# Designing a minibinder against a bacterial microcompartment protein

A single phenylalanine stands out on one strand of this bacterial microcompartment domain-containing protein, the only aromatic residue in a site rich in small and charged ones. Our binder is a helical chain of 77 residues.

Target: MDFRIIKSPSSSTKDILRRRMGGNCKTDLESADAIGLVQGKLIDMIYAADIAEKAVGVTVEDIRGTCPQHMVLLGIFGDTSSVEAALNEIKLKMKEVKAI

Starting binder: SVSEEDVVANMHKLIKEAKESGMSKDKIRPMTNNYWKLKRKLKKMSSKEREEIYEELKKIKAKDFLKFLEKMLKKLA

Predicted structure:
Amino acid sequence: MDFRIIKSPSSSTKDILRRRMGGNCKTDLESADAIGLVQGKLIDMIYAADIAEKAVGVTVEDIRGTCPQHMVLLGIFGDTSSVEAALNEIKLKMKEVKAI
Amino acid sequence: SVSEEDVVANMHKLIKEAKESGMSKDKIRPMTNNYWKLKRKLKKMSSKEREEIYEELKKIKAKDFLKFLEKMLKKLA
């Protein structure tokens, strides 16, 4: 599972993401200060999406693309501290599941 | 004086309480979008304006936070 954070994303970066999120995306990308990116296998990414949806101060969107081997990419949008907290929560909960 | 971080911490508490109480996603999503918009404006506010917002935040319940955000953003527009 791979994690990235983009702080103060460029308008071009937001345009690339907006095109991959579909026309009915309810997230206001212009209001978000940071973008968290999480990629992994579908089973892990469903779990990660639920964790992120329960986090405070973020919205979660599926980012579409050609995905060999069932890889899924999630965008996590919000202010920088809220995105960092959401990514850390996903990391913690994935470690807990694997430690058992 | 009241810092931006103090105001943000209160807003996070209200959002967390709204989610824990089972508030619908139809209300949580615009609440989160509007929280980002207000947070951005806090950076440009005087300490007196932040103190006024902080005192109002202490009085409201999570169920009323979306209406508070909408009202405040209209006032600041």

All structures here are computed, and the effects on binding are estimates that no experiment has tested. Each mutant makes its swaps in the best design so far, initially the starting binder, and is compared with it.

## Phenylalanine in place of Arg29, tyrosine in place of Lys39, glutamate in place of Arg40

What comes of removing three positive charges from the binder's helix 2?

Prediction: The mutant is expected to be a weaker binder. Neither it nor the starting design settles reliably on the target, so contacts cannot explain the difference.

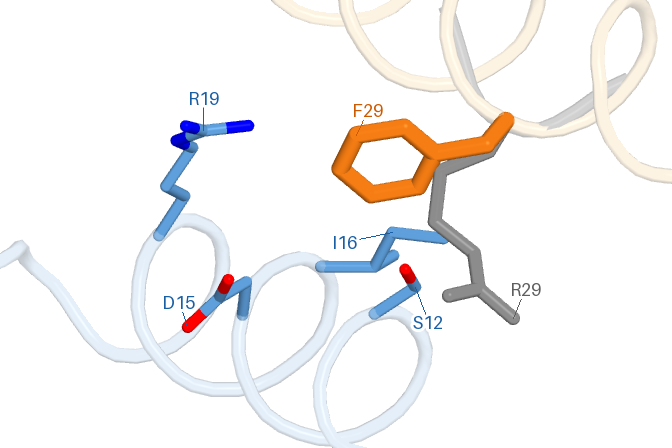
Phenylalanine in place of Arg29 near target Ser12, Asp15, Ile16 and Arg19, with the old binder laid onto the new pose (old side chain gray, new orange, target blue). Dashes in these pictures mark polar contacts in a single prediction; the description keeps to bonds found in a majority of the models.

## Lysine in place of His12

How does a longer, positively charged side chain fare on helix 1?

Prediction: The modelled interaction gets much stronger, and Lys12 is carried forward. The binder now has a well-defined position, with Lys12 lying against target Val56 and hydrogen bonding to Ser82. Lysine's flexible carbon chain and polar tip may suit this pairing.

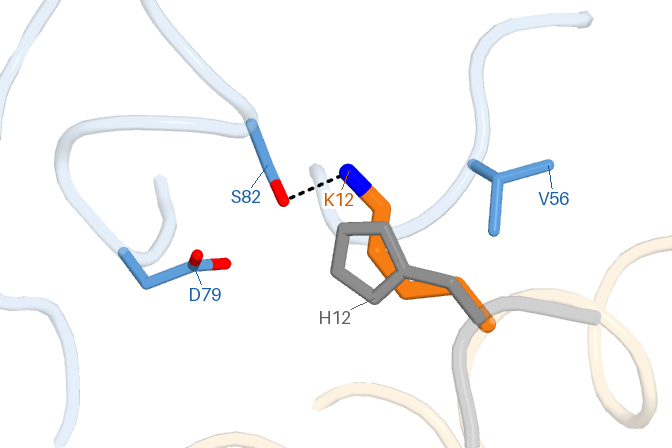
Lysine in place of His12, with target Val56, Asp79 and Ser82.

## Phenylalanine in place of Trp36

Does a smaller aromatic ring suit this spot on helix 2?

Prediction: The mutant is far less likely to bind, by the model. Trp36 nestles among target Thr27, Ser31, Ala32, Val58, Thr59, Phe77 and Gly78, and hydrogen bonds to the Gly57 backbone. Phenylalanine has less surface and no ring NH, which may be why the binder loses its defined position.

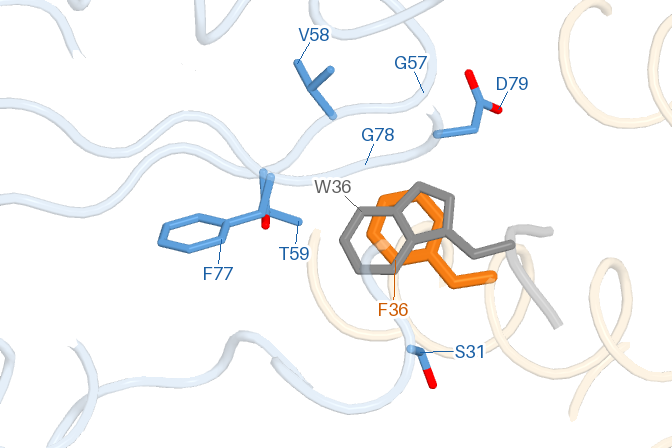
Phenylalanine in place of Trp36, with target Gly57, Val58 and Phe77.

## Valine in place of Lys12, tyrosine in place of Thr32, glutamine in place of Trp36

What if helices 1 and 2 change together?

Prediction: Predicted binding is greatly reduced, and no dependable arrangement emerges. Besides replacing Lys12 and Trp36, the mutant puts a bulky ring where Thr32 touches target Gly57, Val58 and Thr59. Any of the swaps could contribute.

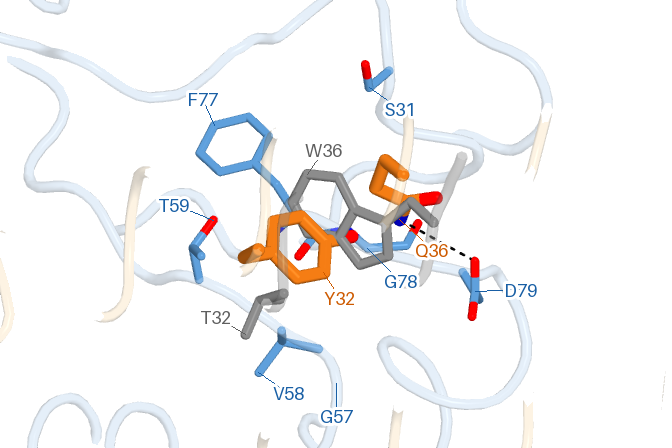
Glutamine in place of Trp36 and tyrosine in place of Thr32, with target Gly57, Thr59 and Phe77.

## Threonine in place of Tyr35

Can a short hydroxyl-bearing side chain stand in for a long one on helix 2?

Prediction: The modelled interaction gets weaker. Tyr35 rests on target Gly57 and Asp79 and hydrogen bonds to the latter; threonine, probably too short, keeps no lasting contact. Binder Lys12 and Arg29 gain salt bridges to target Asp79 and Glu53, respectively, but Lys12 leaves Val56 and Trp36 leaves Thr27.

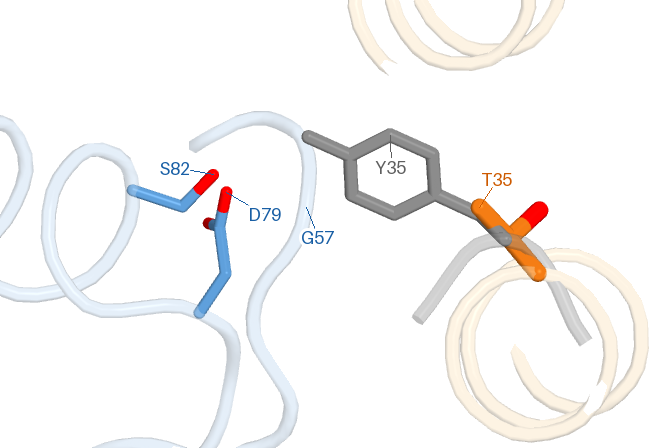
Threonine in place of Tyr35, with target Gly57, Asp79 and Ser82.

## Lysine in place of Arg29, methionine in place of Arg40

What happens when helix 2 trades away two arginines?

Prediction: This mutant is predicted to bind more weakly. Lys29 still touches target Lys26 and adds a salt bridge to Glu61. However, Arg40's salt bridge to target Asp33 and hydrogen bonds to the Glu30 and Ser31 backbone disappear, as uncharged methionine only grazes Asp33. Tyr35 also loses its hydrogen bond. These losses plausibly outweigh the gain.

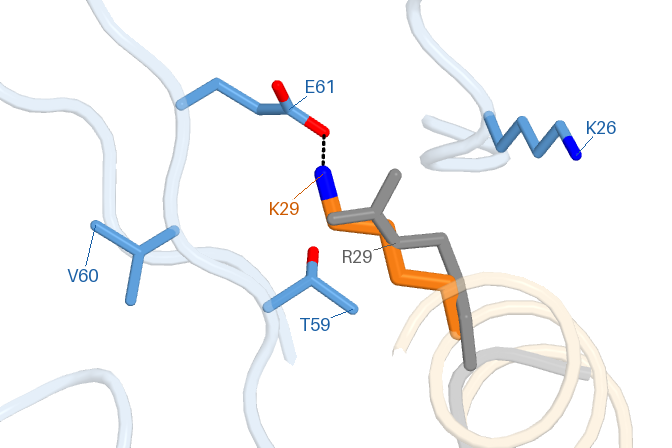
Lysine in place of Arg29, with target Lys26 and Glu61.

## Glutamine in place of Arg29, serine in place of Trp36

How do two neutral, polar residues fare on helix 2?

Prediction: A much weaker binder is expected, with no reliable placement. Arg29's contact with target Lys26 may matter, but the likelier cause is that tiny serine cannot cover tryptophan's patch.

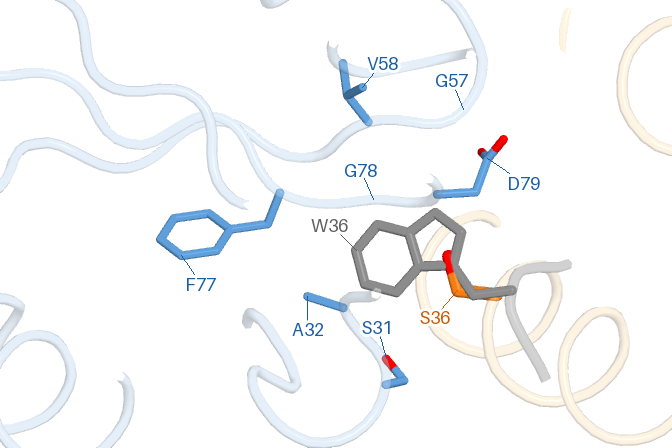
Serine in place of Trp36, with target Gly57, Val58 and Phe77.

## Phenylalanine in place of Tyr35, leucine in place of Lys37

What does a greasier helix 2 bring?

Prediction: Binding becomes far less likely, by the model. Without the hydroxyl, Phe35 cannot hydrogen bond to target Asp79 and only brushes it and Gly57. Leu37 keeps lysine's contact with target Ser31 but not its salt bridge to Asp28. Either polar loss could be responsible.

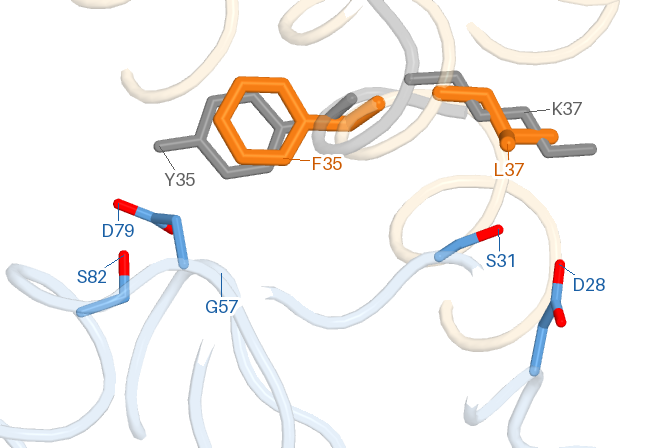
Phenylalanine in place of Tyr35 and leucine in place of Lys37, with target Asp28, Ser31, Gly57 and Asp79.

## Leucine in place of Lys16, phenylalanine in place of Trp36, leucine in place of Arg50

What follows from a nonpolar swap on each of helices 1, 2 and 3?

Prediction: The modelled interaction gets much weaker, and the binder's placement becomes uncertain. Beforehand, Lys16 touches target Val56, while Arg50 has no lasting partner. Phe36 alone causes a similar drop, so this says little about the leucines.

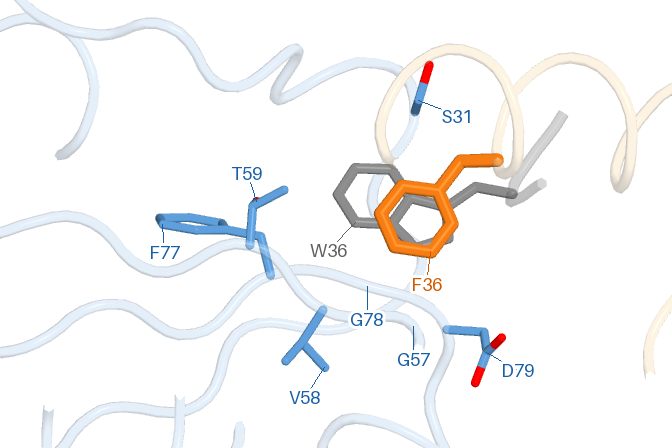
Phenylalanine in place of Trp36, with target Ser31, Thr59 and Phe77.

## Leucine in place of Lys16, arginine in place of Lys37, arginine in place of Lys43

What if one lysine on helix 1 and two on helix 2 are replaced?

Prediction: The mutant is predicted to bind much more tightly and becomes the best design so far. Leu16 keeps the contact with target Val56. Arg37 retains the Asp28 salt bridge and now hydrogen bonds to Ser31. Arg43 forms a salt bridge with target Asp33, where lysine had no steady partner. Arginine's broad charged tip may suit these acids, though no swap can be credited alone.

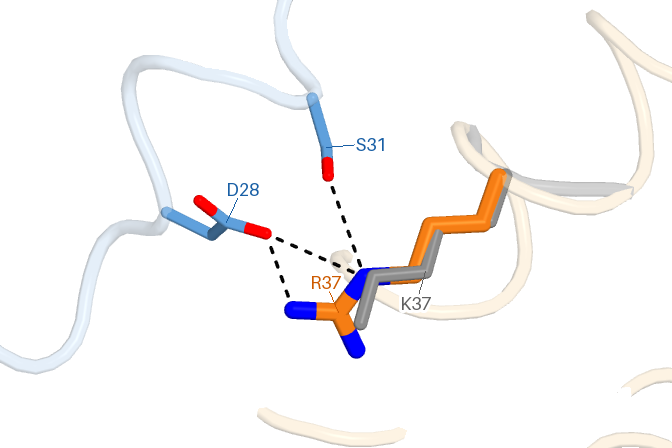
Arginine in place of Lys37, with target Asp28 and Ser31.

## Histidine in place of Lys39, serine in place of Lys44

How does helix 2 respond to losing two lysines?

Prediction: Predicted binding is improved, and both swaps are kept. His39 touches and hydrogen bonds to target Asp79, giving up lysine's salt bridge there and its hydrogen bond to Ser81. Position 44 has no steady contact either way, while binder Arg40 now also leans on target Asp33. These changes do not clearly explain the gain.

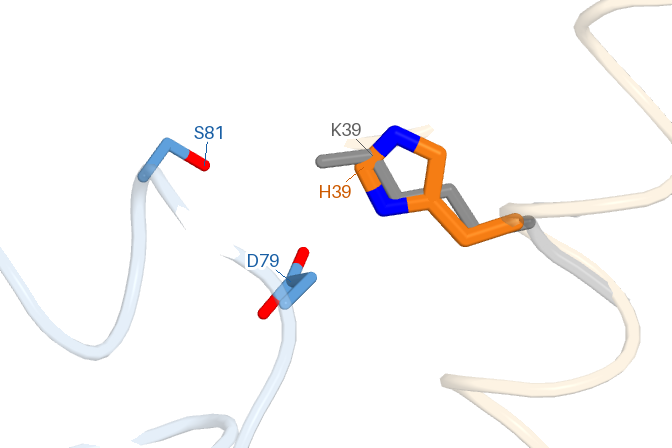
Histidine in place of Lys39, with target Asp79 and Ser81.

## Histidine in place of Arg29, tryptophan in place of Tyr35, phenylalanine in place of Trp36

What if helix 2 takes on a different set of rings?

Prediction: The mutant is expected to be a far weaker binder, with no settled position. It removes Arg29's like-charge pairing with target Lys26, but also Tyr35's hydroxyl and Trp36's broad ring. Phe36 may be enough to explain the drop.

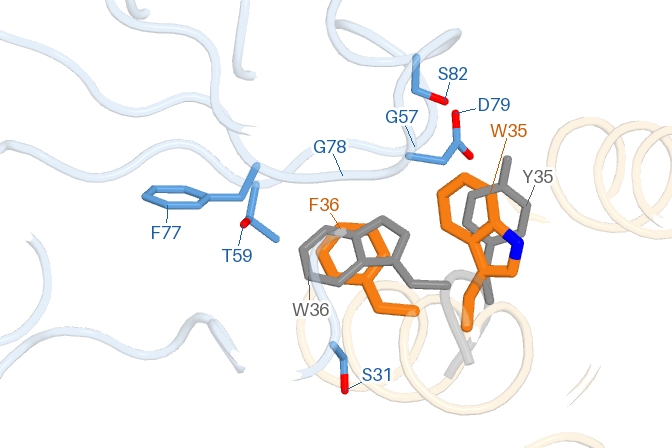
Phenylalanine in place of Trp36 and tryptophan in place of Tyr35, with target Gly57, Phe77 and Asp79.

## Arginine in place of Lys12

What does a different positive side chain do on helix 1?

Prediction: Predicted binding is sharply reduced. Arg12 keeps lysine's contacts with target Val56 and Ser82 and even adds a hydrogen bond to the Val56 backbone. Binder Arg40 stops leaning on target Asp33, but the contacts hardly account for so large a drop.

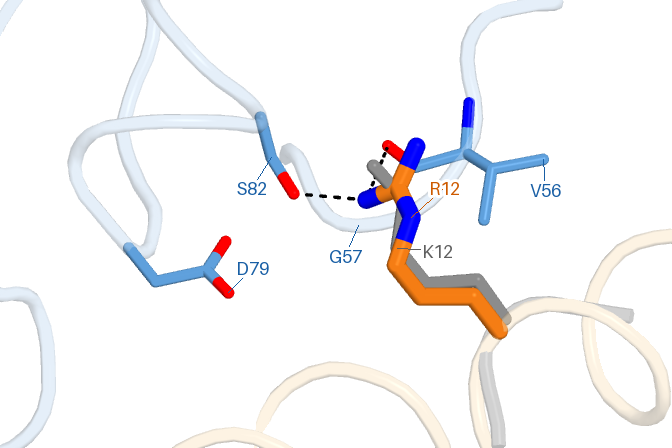
Arginine in place of Lys12, with target Val56 and Ser82.

## Glutamate in place of Lys19, histidine in place of Arg37, tyrosine in place of Arg43

How does less positive charge on helices 1 and 2 play out?

Prediction: The model makes this mutant far less likely to bind and cannot place it reliably. Glutamate cannot donate Lys19's hydrogen bonds to the backbone of target Glu53 and Ala55. Losing the arginines' salt bridges to Asp28 and Asp33 may also contribute.

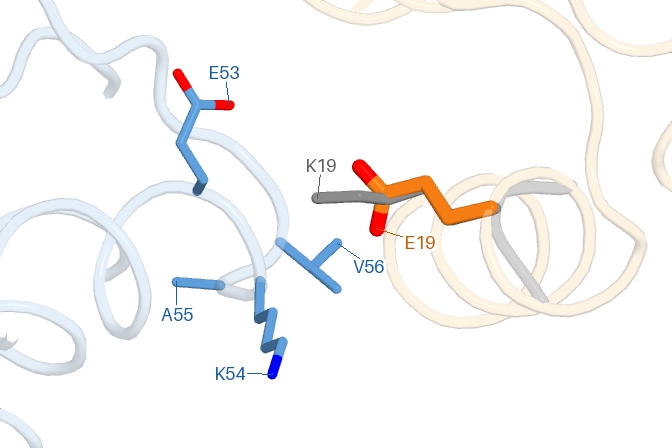
Glutamate in place of Lys19 near target Glu53 and Ala55, with the mutant laid onto the earlier design's pose.

## Glutamate in place of Arg37

What does a single charge reversal on helix 2 do?

Prediction: The mutant is predicted to bind much more weakly. Glu37 holds neither target Asp28 nor Ser31, probably because the two acids repel. Binder Asn33 also loses its hydrogen bond to the Asp28 backbone, and Arg40 no longer leans on target Asp33.

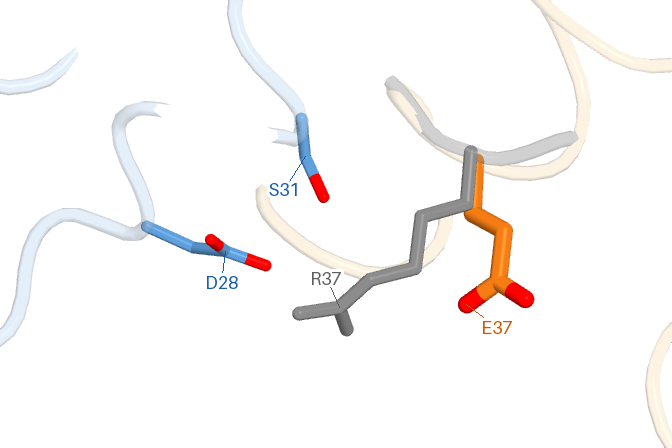
Glutamate in place of Arg37, with target Asp28 and Ser31.

## Valine in place of Leu16, tyrosine in place of Arg37, glutamate in place of Arg40

What if a shorter side chain on helix 1 accompanies two arginine swaps on helix 2?

Prediction: The modelled interaction gets far weaker, with no trustworthy arrangement. Valine has less reach toward target Val56, tyrosine cannot form the Asp28 salt bridge, and glutamate may repel Asp33. Their effects cannot be separated.

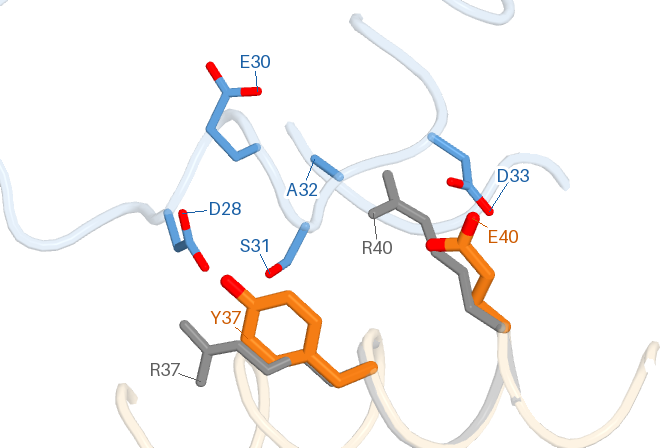
Glutamate in place of Arg40 and tyrosine in place of Arg37 near target Asp28, Ser31 and Asp33, with the mutant laid onto the earlier design's pose.

## What this target wants from a binder

The best design overall carries Lys12, Leu16, Arg37, His39, Arg43 and Ser44. It has a well-defined modelled interface and is predicted to bind far more tightly than the start.

Final binder: SVSEEDVVANMKKLILEAKESGMSKDKIRPMTNNYWRLHRKLRSMSSKEREEIYEELKKIKAKDFLKFLEKMLKKLA

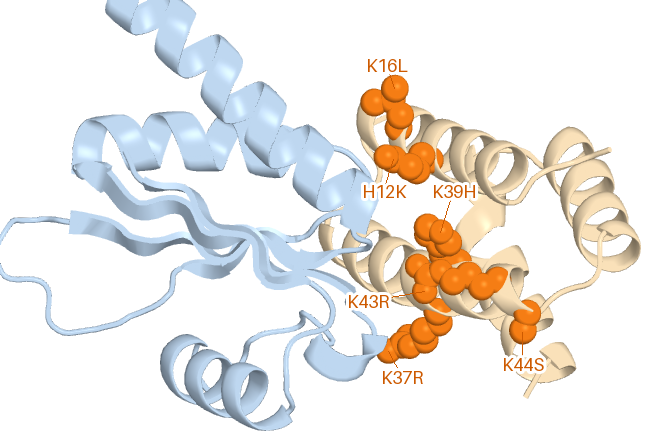
The final complex, target pale blue and binder pale orange, with side chains that differ from the start as orange spheres.

The predictions favor tryptophan at binder position 36, covering the patch around target Phe77, with Tyr35 and His39 hydrogen bonding to Asp79. They favor arginines at 37, 40 and 43, facing target Asp28 and Asp33. On helix 1, the preferred design sets Lys12, Ile15 and Leu16 against target Val56, while Lys19 reaches the nearby backbone.

The clearest things to avoid, by the model, are shrinking Trp36 or Tyr35, putting an acid at 37, and using histidine or arginine at 12. Support for the other positions is less direct, coming from contacts or combined swaps.